Scientist: An arginine in the target's N-terminal loop sits against acidic side chains of a minibinder helix. The target is a Streptomycetaceae protein containing a type IV restriction endonuclease Mrr domain.

Its sequence is: MKAGRRTLAEVDAMSGTEFEELVAALCRRDGCAEIRRVGGSGDNGADVRGRLPDGRTMVIQCKRYAPSRAIASHEVRDLRGAQAHFDADVAIFVTTTRFSRQAEDFAVNNGILAIHRNHLGLWNNGARLESLISVNGAGQGDAKHLRRWKRAYGKRGET

The starting binder is: MSKESISKEEIIEILRKKGAKEDTIEKFKKTPSNGSEVLLPVELAELLELIIDELEKRGYKAEPEIAKHMPGSKNFKFMLRISKQ

Predicted structure:
Amino acid sequence: MKAGRRTLAEVDAMSGTEFEELVAALCRRDGCAEIRRVGGSGDNGADVRGRLPDGRTMVIQCKRYAPSRAIASHEVRDLRGAQAHFDADVAIFVTTTRFSRQAEDFAVNNGILAIHRNHLGLWNNGARLESLISVNGAGQGDAKHLRRWKRAYGKRGET
Amino acid sequence: MSKESISKEEIIEILRKKGAKEDTIEKFKKTPSNGSEVLLPVELAELLELIIDELEKRGYKAEPEIAKHMPGSKNFKFMLRISKQ
Repeated sequence: MKAGRRTLAEVDAMSGTEFEELVAALCRRDGCAEIRRVGGSGDNGADVRGRLPDGRTMVIQCKRYAPSRAIASHEVRDLRGAQAHFDADVAIFVTTTRFSRQAEDFAVNNGILAIHRNHLGLWNNGARLESLISVNGAGQGDAKHLRRWKRAYGKRGET
Repeated sequence: MSKESISKEEIIEILRKKGAKEDTIEKFKKTPSNGSEVLLPVELAELLELIIDELEKRGYKAEPEIAKHMPGSKNFKFMLRISKQ
């Protein structure tokens, strides 16, 4: 029996472990293999490991924070370290909140996929991980794509 | 009244029922819609479970899809594909 759909408010009420289990379940739903939670040790820097449908290995950090708290850049740096430790092809950071500007910049500059609250809501409700990778990871570390994007939209991106 | 496609007015009714903010509803009113492929402001991701559940109660199936998203954009939308069950 597949797990029932949960609102983001219900996700906010989860423990960190329950959130990791949700993320693992979403990965399995989307066809990822070898999904396991990385237990216990204070040195891991990642919460879930697995293999994408295309065969690439991945490590995932999960952070369930209050909506007012953003992911800091050092948390994304720790995930980069875990990626190296596990020799993983892909690193993914998943959170119930947002990334600070500095955390987002670090993730983009290092090809780390950053899944923030709105992306999580889409994923939880049926959007597939591969679609999130194409949206959030589009142009990460790809200077040609980033230059093309800036040419098309950069001046319209005013705050 | 049962239709093959949902009207924009019925979608707005559902959004209000599920607690969408009025400024988000105003953004939605300004987007084109053909009734079966509906572009929704990303802010509605918070309510998406409730929206899908209500659509299902009304006899629709609803599946989110992600439209192309450019890095750094603050105004991206997603597609909700709505069909009669």

Colleague: That is the target's Arg5, facing binder helix 3. All the structures here are modelled, so every effect on binding is a prediction rather than a measurement.

Scientist: In that helix, binder Glu49 lies against target Arg5, Arg6 and Thr7. What does E49S do?

Colleague: The modelled interface improves greatly, making this the running best. Ser49 still touches Arg5 and Thr7, and hydrogen-bonds to the target's Arg6 backbone and Asn125. A short hydroxyl side chain probably fits where glutamate is too long.

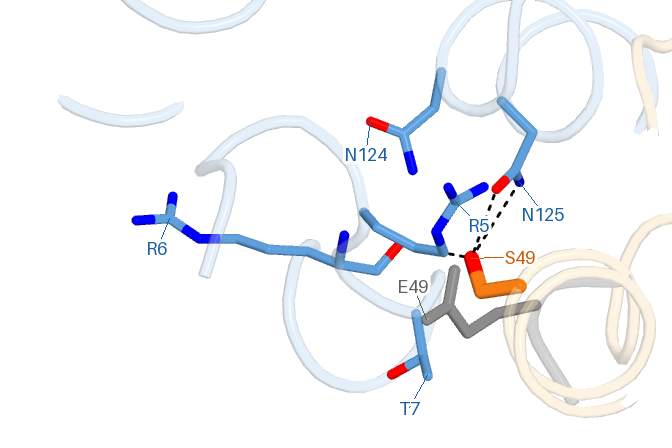
E49S beside target Arg5, Arg6, Thr7 and Asn125, with the old side chain gray, the new one orange and target residues blue. The close-ups each come from a single predicted structure, whose polar contacts are dashed; some don't hold up in repeat predictions, and the text doesn't count them.

Scientist: And I52H+P64G+F76W? Helical Ile52 touches target Arg5 and Asn125; Pro64, in strand 2, meets Asn125, Gly126 and Ala127; loop residue Phe76 meets His119, Leu122, Ala138 and Gly139.

Colleague: It comes out far behind in the prediction, with no reliable placement on the target. Several nonpolar contacts change together, so no single substitution can be blamed.

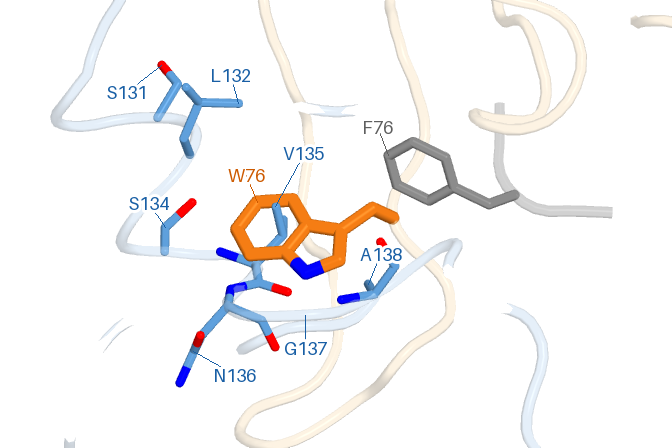
F76W, laid onto the earlier pose, near target Ser131, Leu132, Val135 and Ala138.

Scientist: Binder loop residue Pro71 rests on target Trp149. What about P71Y?

Colleague: The predicted effect is positive, and we carry it forward. Tyr71 hydrogen-bonds to target His119 and lies against Val135, Ala138 and Gly139, while binder Lys68 gains target Ser134 and Phe76 gains Leu146. Tyrosine plausibly offers reach and a hydroxyl that proline lacks.

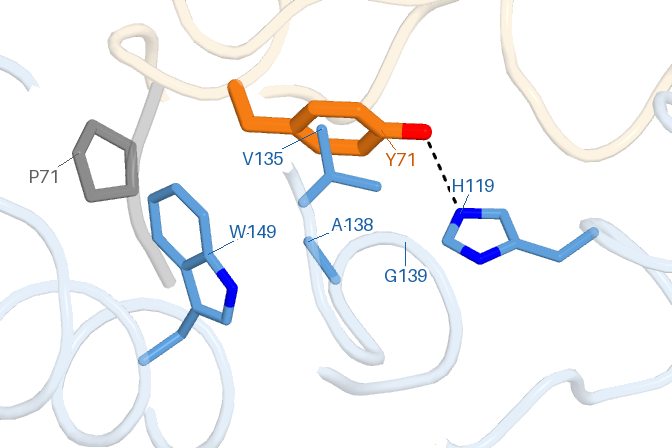
P71Y, with the old binder laid onto the new pose, near target His119, Val135, Ala138 and Trp149.

Scientist: Nearby, Ser73 grazes target Leu146 and Lys150. How does S73L compare?

Colleague: The prediction is essentially unchanged, so the running best stays. Leu73 sits more fully against both, but binder Tyr71 loses target Gly139, perhaps offsetting the gain.

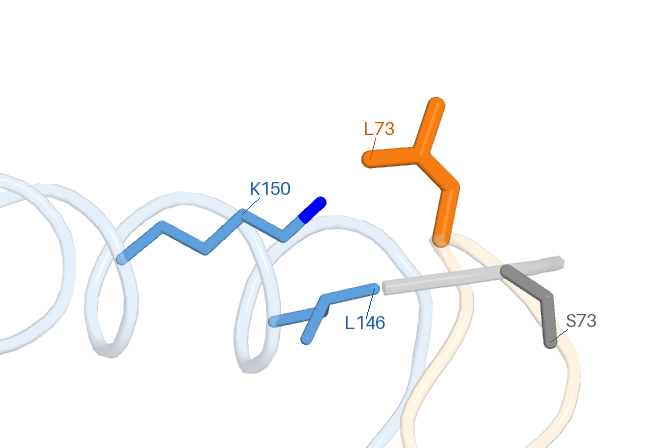
S73L, with the old binder laid onto the new pose, beside target Leu146 and Lys150.

Scientist: Take L50V+I52A+K74L. In the helix, Leu50 touches target Thr7 and Ile52 touches Arg5 and Asn125; loop residue Lys74 skims Leu146.

Colleague: The modelled interaction gets much weaker. Val50 hardly reaches Thr7, Ala52 keeps only Arg5, and Leu74 has no stable partner. Binder Pro64 and Tyr71 also shed contacts. Shortening the helix side chains may loosen the fit, though none is isolated.

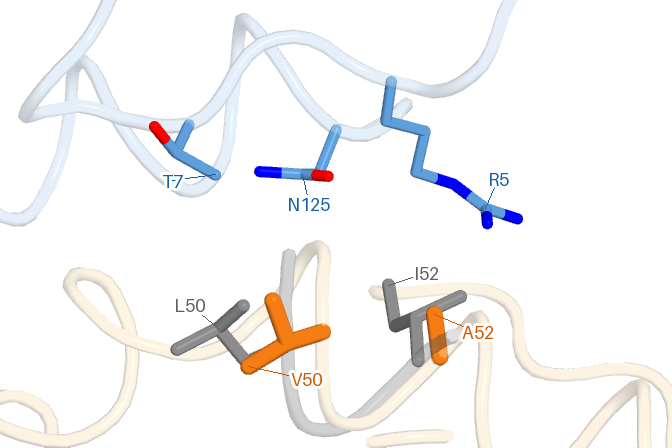
I52A and L50V near target Arg5, Thr7 and Asn125.

Scientist: What about D53E+P64S+F76V? Helical Asp53 now only brushes target Arg5, Pro64 covers Asn125 through Ala127, and Phe76 meets Ala138, Gly139, His145 and Leu146.

Colleague: The modelled interface deteriorates. Glu53 makes no lasting contact, Ser64 trades proline's packing for a hydrogen bond to the Asn125 backbone, and Val76 keeps only Ala138 and Gly139. Lost nonpolar coverage may outweigh the added contacts, including one from binder Ser49 to target Asn124.

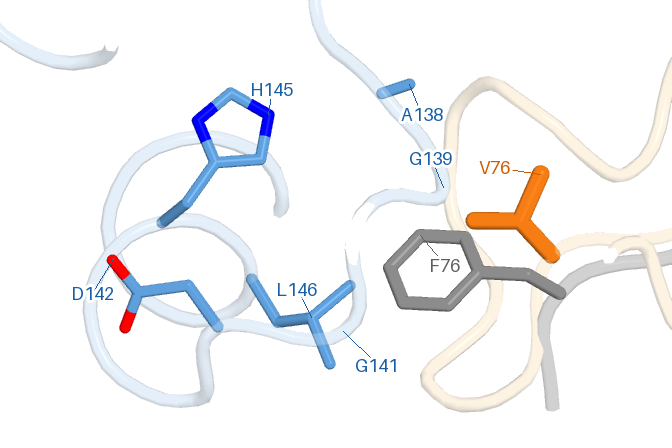
F76V near target Ala138, Gly139, His145 and Leu146.

Scientist: And V42T+E56Q+P64D? In the helix, Val42 touches target Asn118 and Glu56 forms a salt bridge with Arg5; Pro64 again covers Asn125 through Ala127.

Colleague: This is predicted to weaken binding severely, and the pose becomes uncertain. Neutralizing the salt bridge or making either nonpolar contact polar could be responsible.

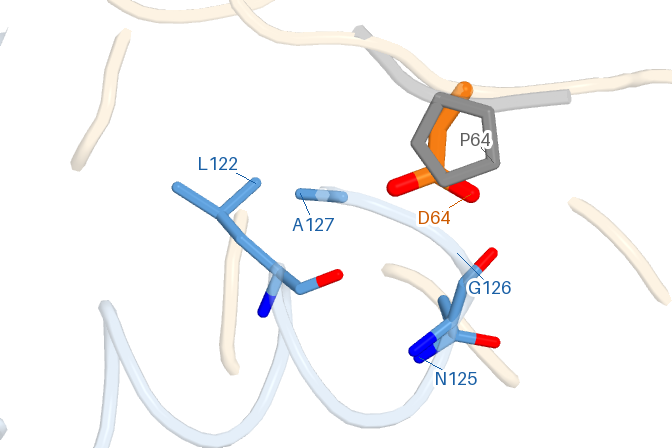
P64D near target Leu122, Asn125, Gly126 and Ala127.

Scientist: Mid-helix, Leu48 sits against target Leu122 and Asn125. What happens with L48Q?

Colleague: The predicted effect is strongly negative. Gln48 hydrogen-bonds to Asn125 and the Leu122 backbone, but the binder shifts, and its Val42, Ala45 and Phe76 lose contacts. An amide, costly to strip of water, seems a poor replacement for leucine here.

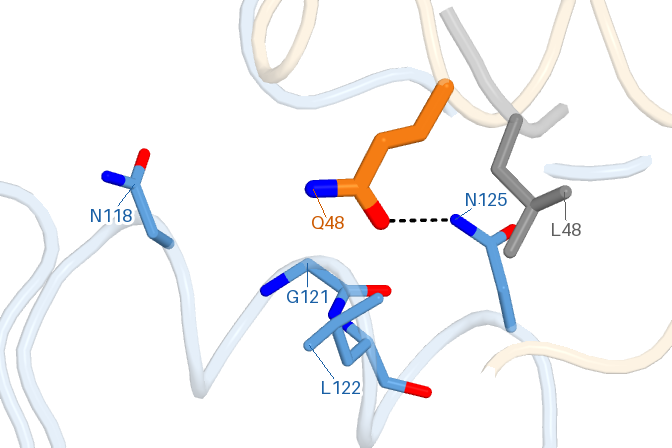
L48Q beside target Gly121, Leu122 and Asn125.

Scientist: Consider V42I+D53E+I66V. Val42 touches target Asn118, Asp53 brushes Arg5, and loop residue Ile66 contacts His119, Ser131, Leu132 and Val135.

Colleague: It comes out ahead in the prediction and becomes the running best. Ile42 keeps Asn118, Glu53 has no steady partner, and Val66 keeps all but His119. Small size adjustments may ease the fit, but the contacts don't explain the gain or single out a substitution.

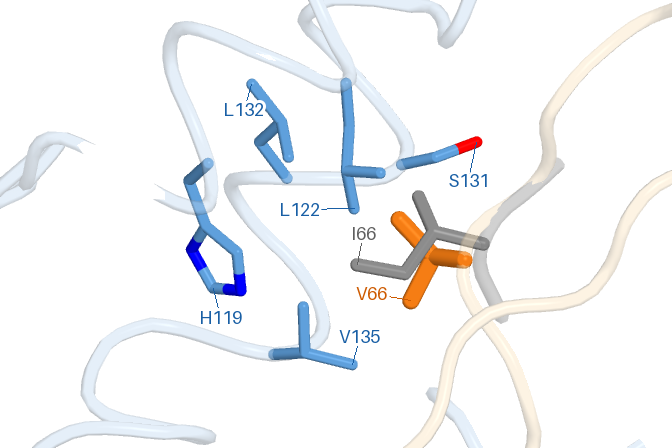
I66V near target His119, Ser131, Leu132 and Val135.

Scientist: How about E46K+L50F+I52L, all in the helix? Glu46 touches target Leu8 and pairs with Arg117, Leu50 meets Thr7, and Ile52 meets Asn125.

Colleague: The modelled interface deteriorates sharply. Phe50 and Leu52 keep their partners, but Lys46 loses its own, and binder Ser49 slips off target Arg5. Placing a positive charge near Arg117 is the likeliest cause, though it isn't isolated.

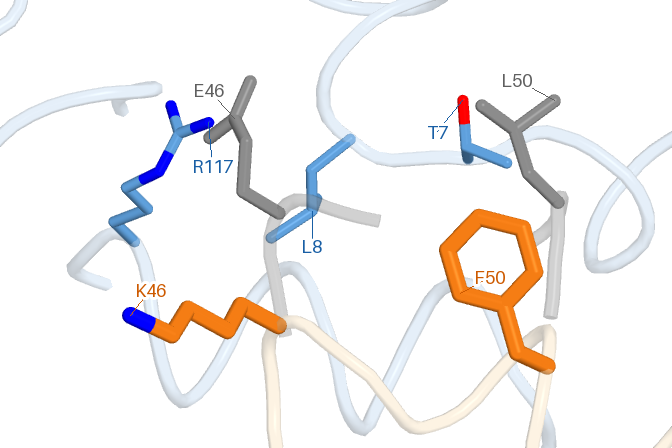
E46K and L50F near target Thr7, Leu8 and Arg117.

Scientist: Then A45T+K68Q+H69I? Helical Ala45 touches target Asn118; in the loop, Lys68 grazes Gly157 and His69 has no regular partner.

Colleague: The modelled interaction gets weaker. Thr45 adds a hydrogen bond to Asn118, Gln68 skims target Val135, and Ile69 stays unengaged. The binder shifts, possibly to accommodate threonine's branch, but any of these could contribute.

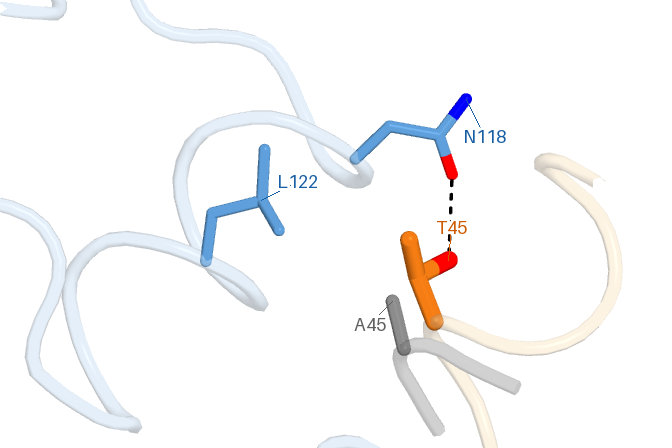
A45T beside target Asn118 and Leu122.

Scientist: Returning to Leu48, against target Leu122 and Asn125, what does L48F do?

Colleague: It falls far behind in the prediction, although Phe48 touches the same residues. Taken with glutamine, this suggests the spot needs leucine's shape as well as its nonpolar character.

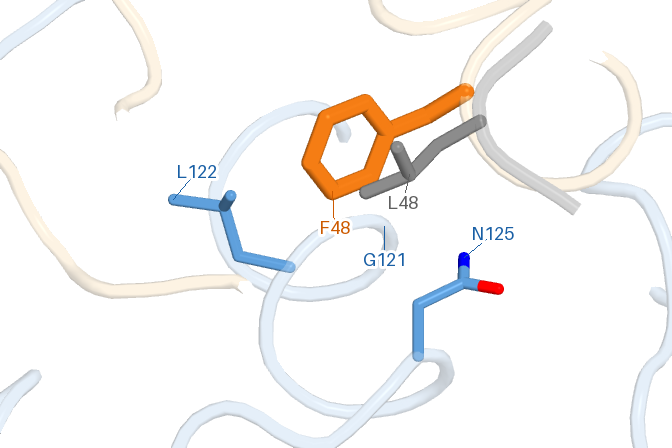
L48F beside target Gly121, Leu122 and Asn125.

Scientist: What about H69I alone, where the loop histidine has no steady target contact?

Colleague: The predicted effect is heavily negative, more so than in the combination. Ile69 finds no partner either, and binder Ile52 gains target Arg5. The contacts don't explain this; a branched residue might alter the loop's shape.

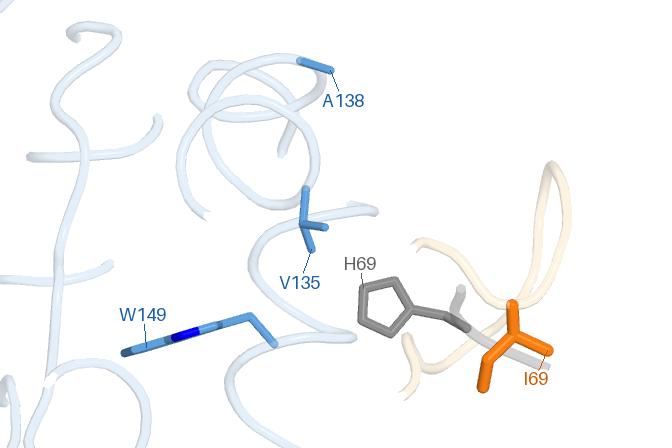
H69I near target Val135, Ala138 and Trp149.

Scientist: Helical Glu43 only just reaches target Asn118. And with E43Q?

Colleague: That is predicted to weaken binding. Gln43 loses even that light contact. The acid may help through longer-range attraction to this arginine-rich surface.

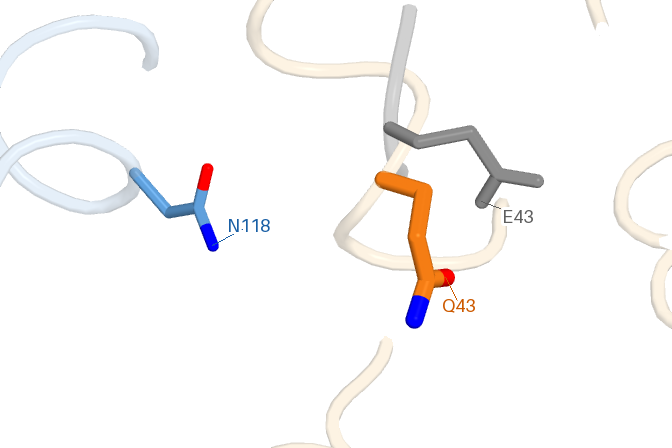
E43Q near target Asn118.

Scientist: Loop residue Phe76 now lies on target Ala138, Gly139 and Leu146. How does F76Y fare?

Colleague: It comes out level in the prediction, so phenylalanine stays. Tyr76 keeps only Gly139, which suggests some latitude in how this ring sits.

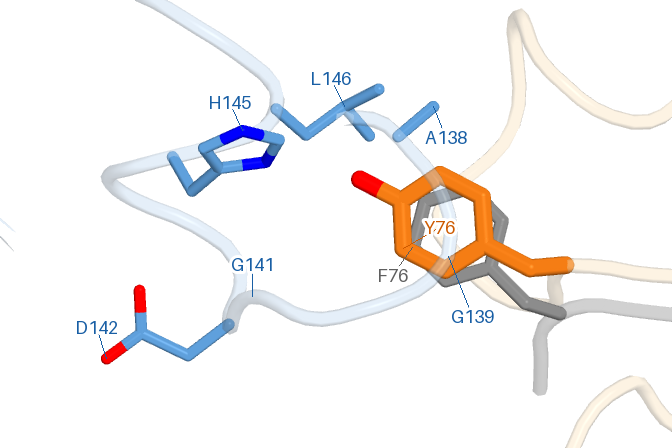
F76Y near target Ala138, Gly139 and Leu146.

Scientist: And E46W, at the helical glutamate that touches target Leu8 and pairs with Arg117?

Colleague: The modelled interface deteriorates. Trp46 spreads across target Thr7, Leu8, Val11, Leu120, Gly121 and Asn124 and hydrogen-bonds to the Arg117 backbone. But the salt bridge goes, binder Ser49 loses target Arg6 and Thr7, and Leu48 loses Leu122. The bulk apparently disrupts more valuable contacts than it adds.

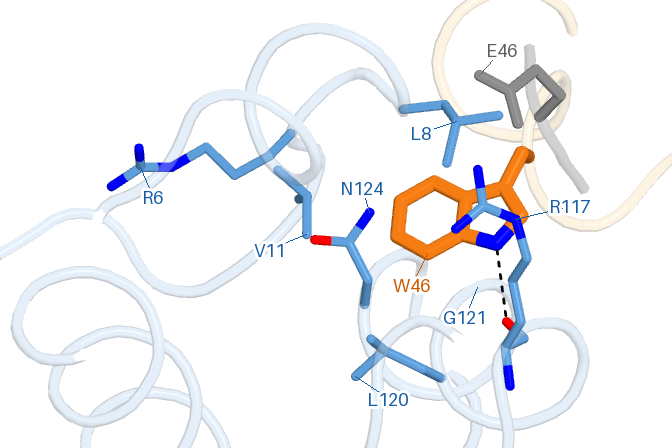
E46W among target Leu8, Val11, Arg117, Leu120 and Asn124.

Scientist: In the loop, Ser73 now skims target Gly141 and Leu146. What about S73F?

Colleague: The predicted effect is neutral, and serine stays. Phe73 merely grazes Leu146. As with leucine, the position seems too peripheral for extra bulk to matter.

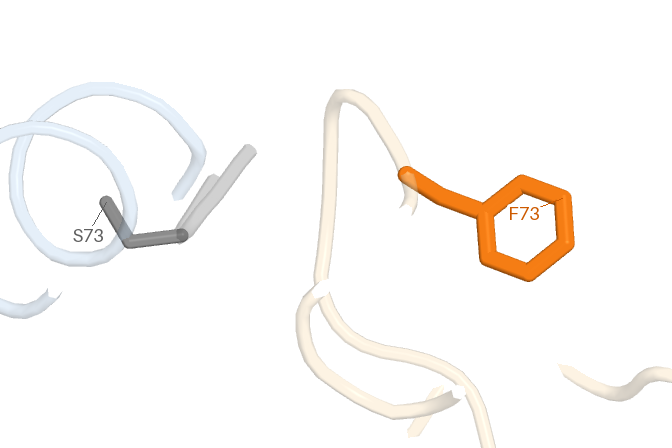
S73F, with the old binder laid onto the new pose and no target residue close enough to draw.

Scientist: Helical Ile42 rests on target Asn118. What does I42Q do?

Colleague: The modelled interaction gets far weaker. The binder shifts, and Gln42 only brushes Asn118 and target Gly139. A branched nonpolar side chain probably seats this end of the helix better than a flexible amide.

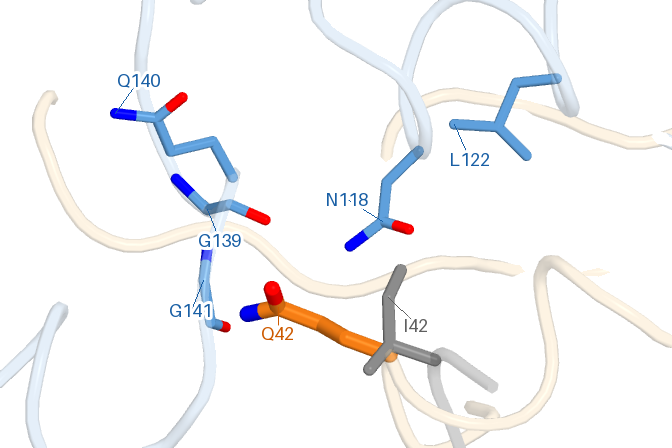
I42Q near target Asn118, Leu122 and Gly139.

Scientist: Which design is best overall?

Colleague: The one carrying V42I+E49S+D53E+I66V+P71Y. It comes out far ahead of the start in the prediction, with a confidently modelled interface.

Its sequence is: MSKESISKEEIIEILRKKGAKEDTIEKFKKTPSNGSEVLLPIELAELLSLIIEELEKRGYKAEPEVAKHMYGSKNFKFMLRISKQ

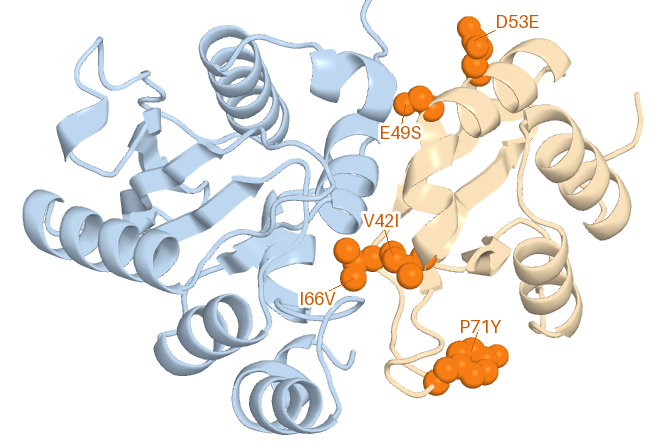
The final complex, with the target pale blue, the binder pale orange and side chains that differ from the start as orange spheres.

Scientist: So what does this target want from a binder?

Colleague: The predictions favor a closely fitted helix. Small, polar Ser49 bridges the target's Arg6 backbone and Asn125, Leu48 sits against Leu122, and branched Ile42 and compact Ala45 meet Asn118. Acidic Glu46 and Glu56 pair with target Arg117 and Arg5.

Binder Leu50, Ile52, Pro64, Val66 and Phe78 add nonpolar packing, though none is varied alone. An aromatic ring at binder position 76 suits the target surface around Gly139. Tyrosine is favored at 71, although its contacts are not steady in the final model, and position 73 is tolerant.

The predictions argue against glutamine at binder positions 42, 43 or 48, a bulky ring at 46 or 48, isoleucine at 69, and probably a positive charge facing target Arg117. Extra hydrogen bonds or packing are not expected to help when they displace the helix's existing contacts.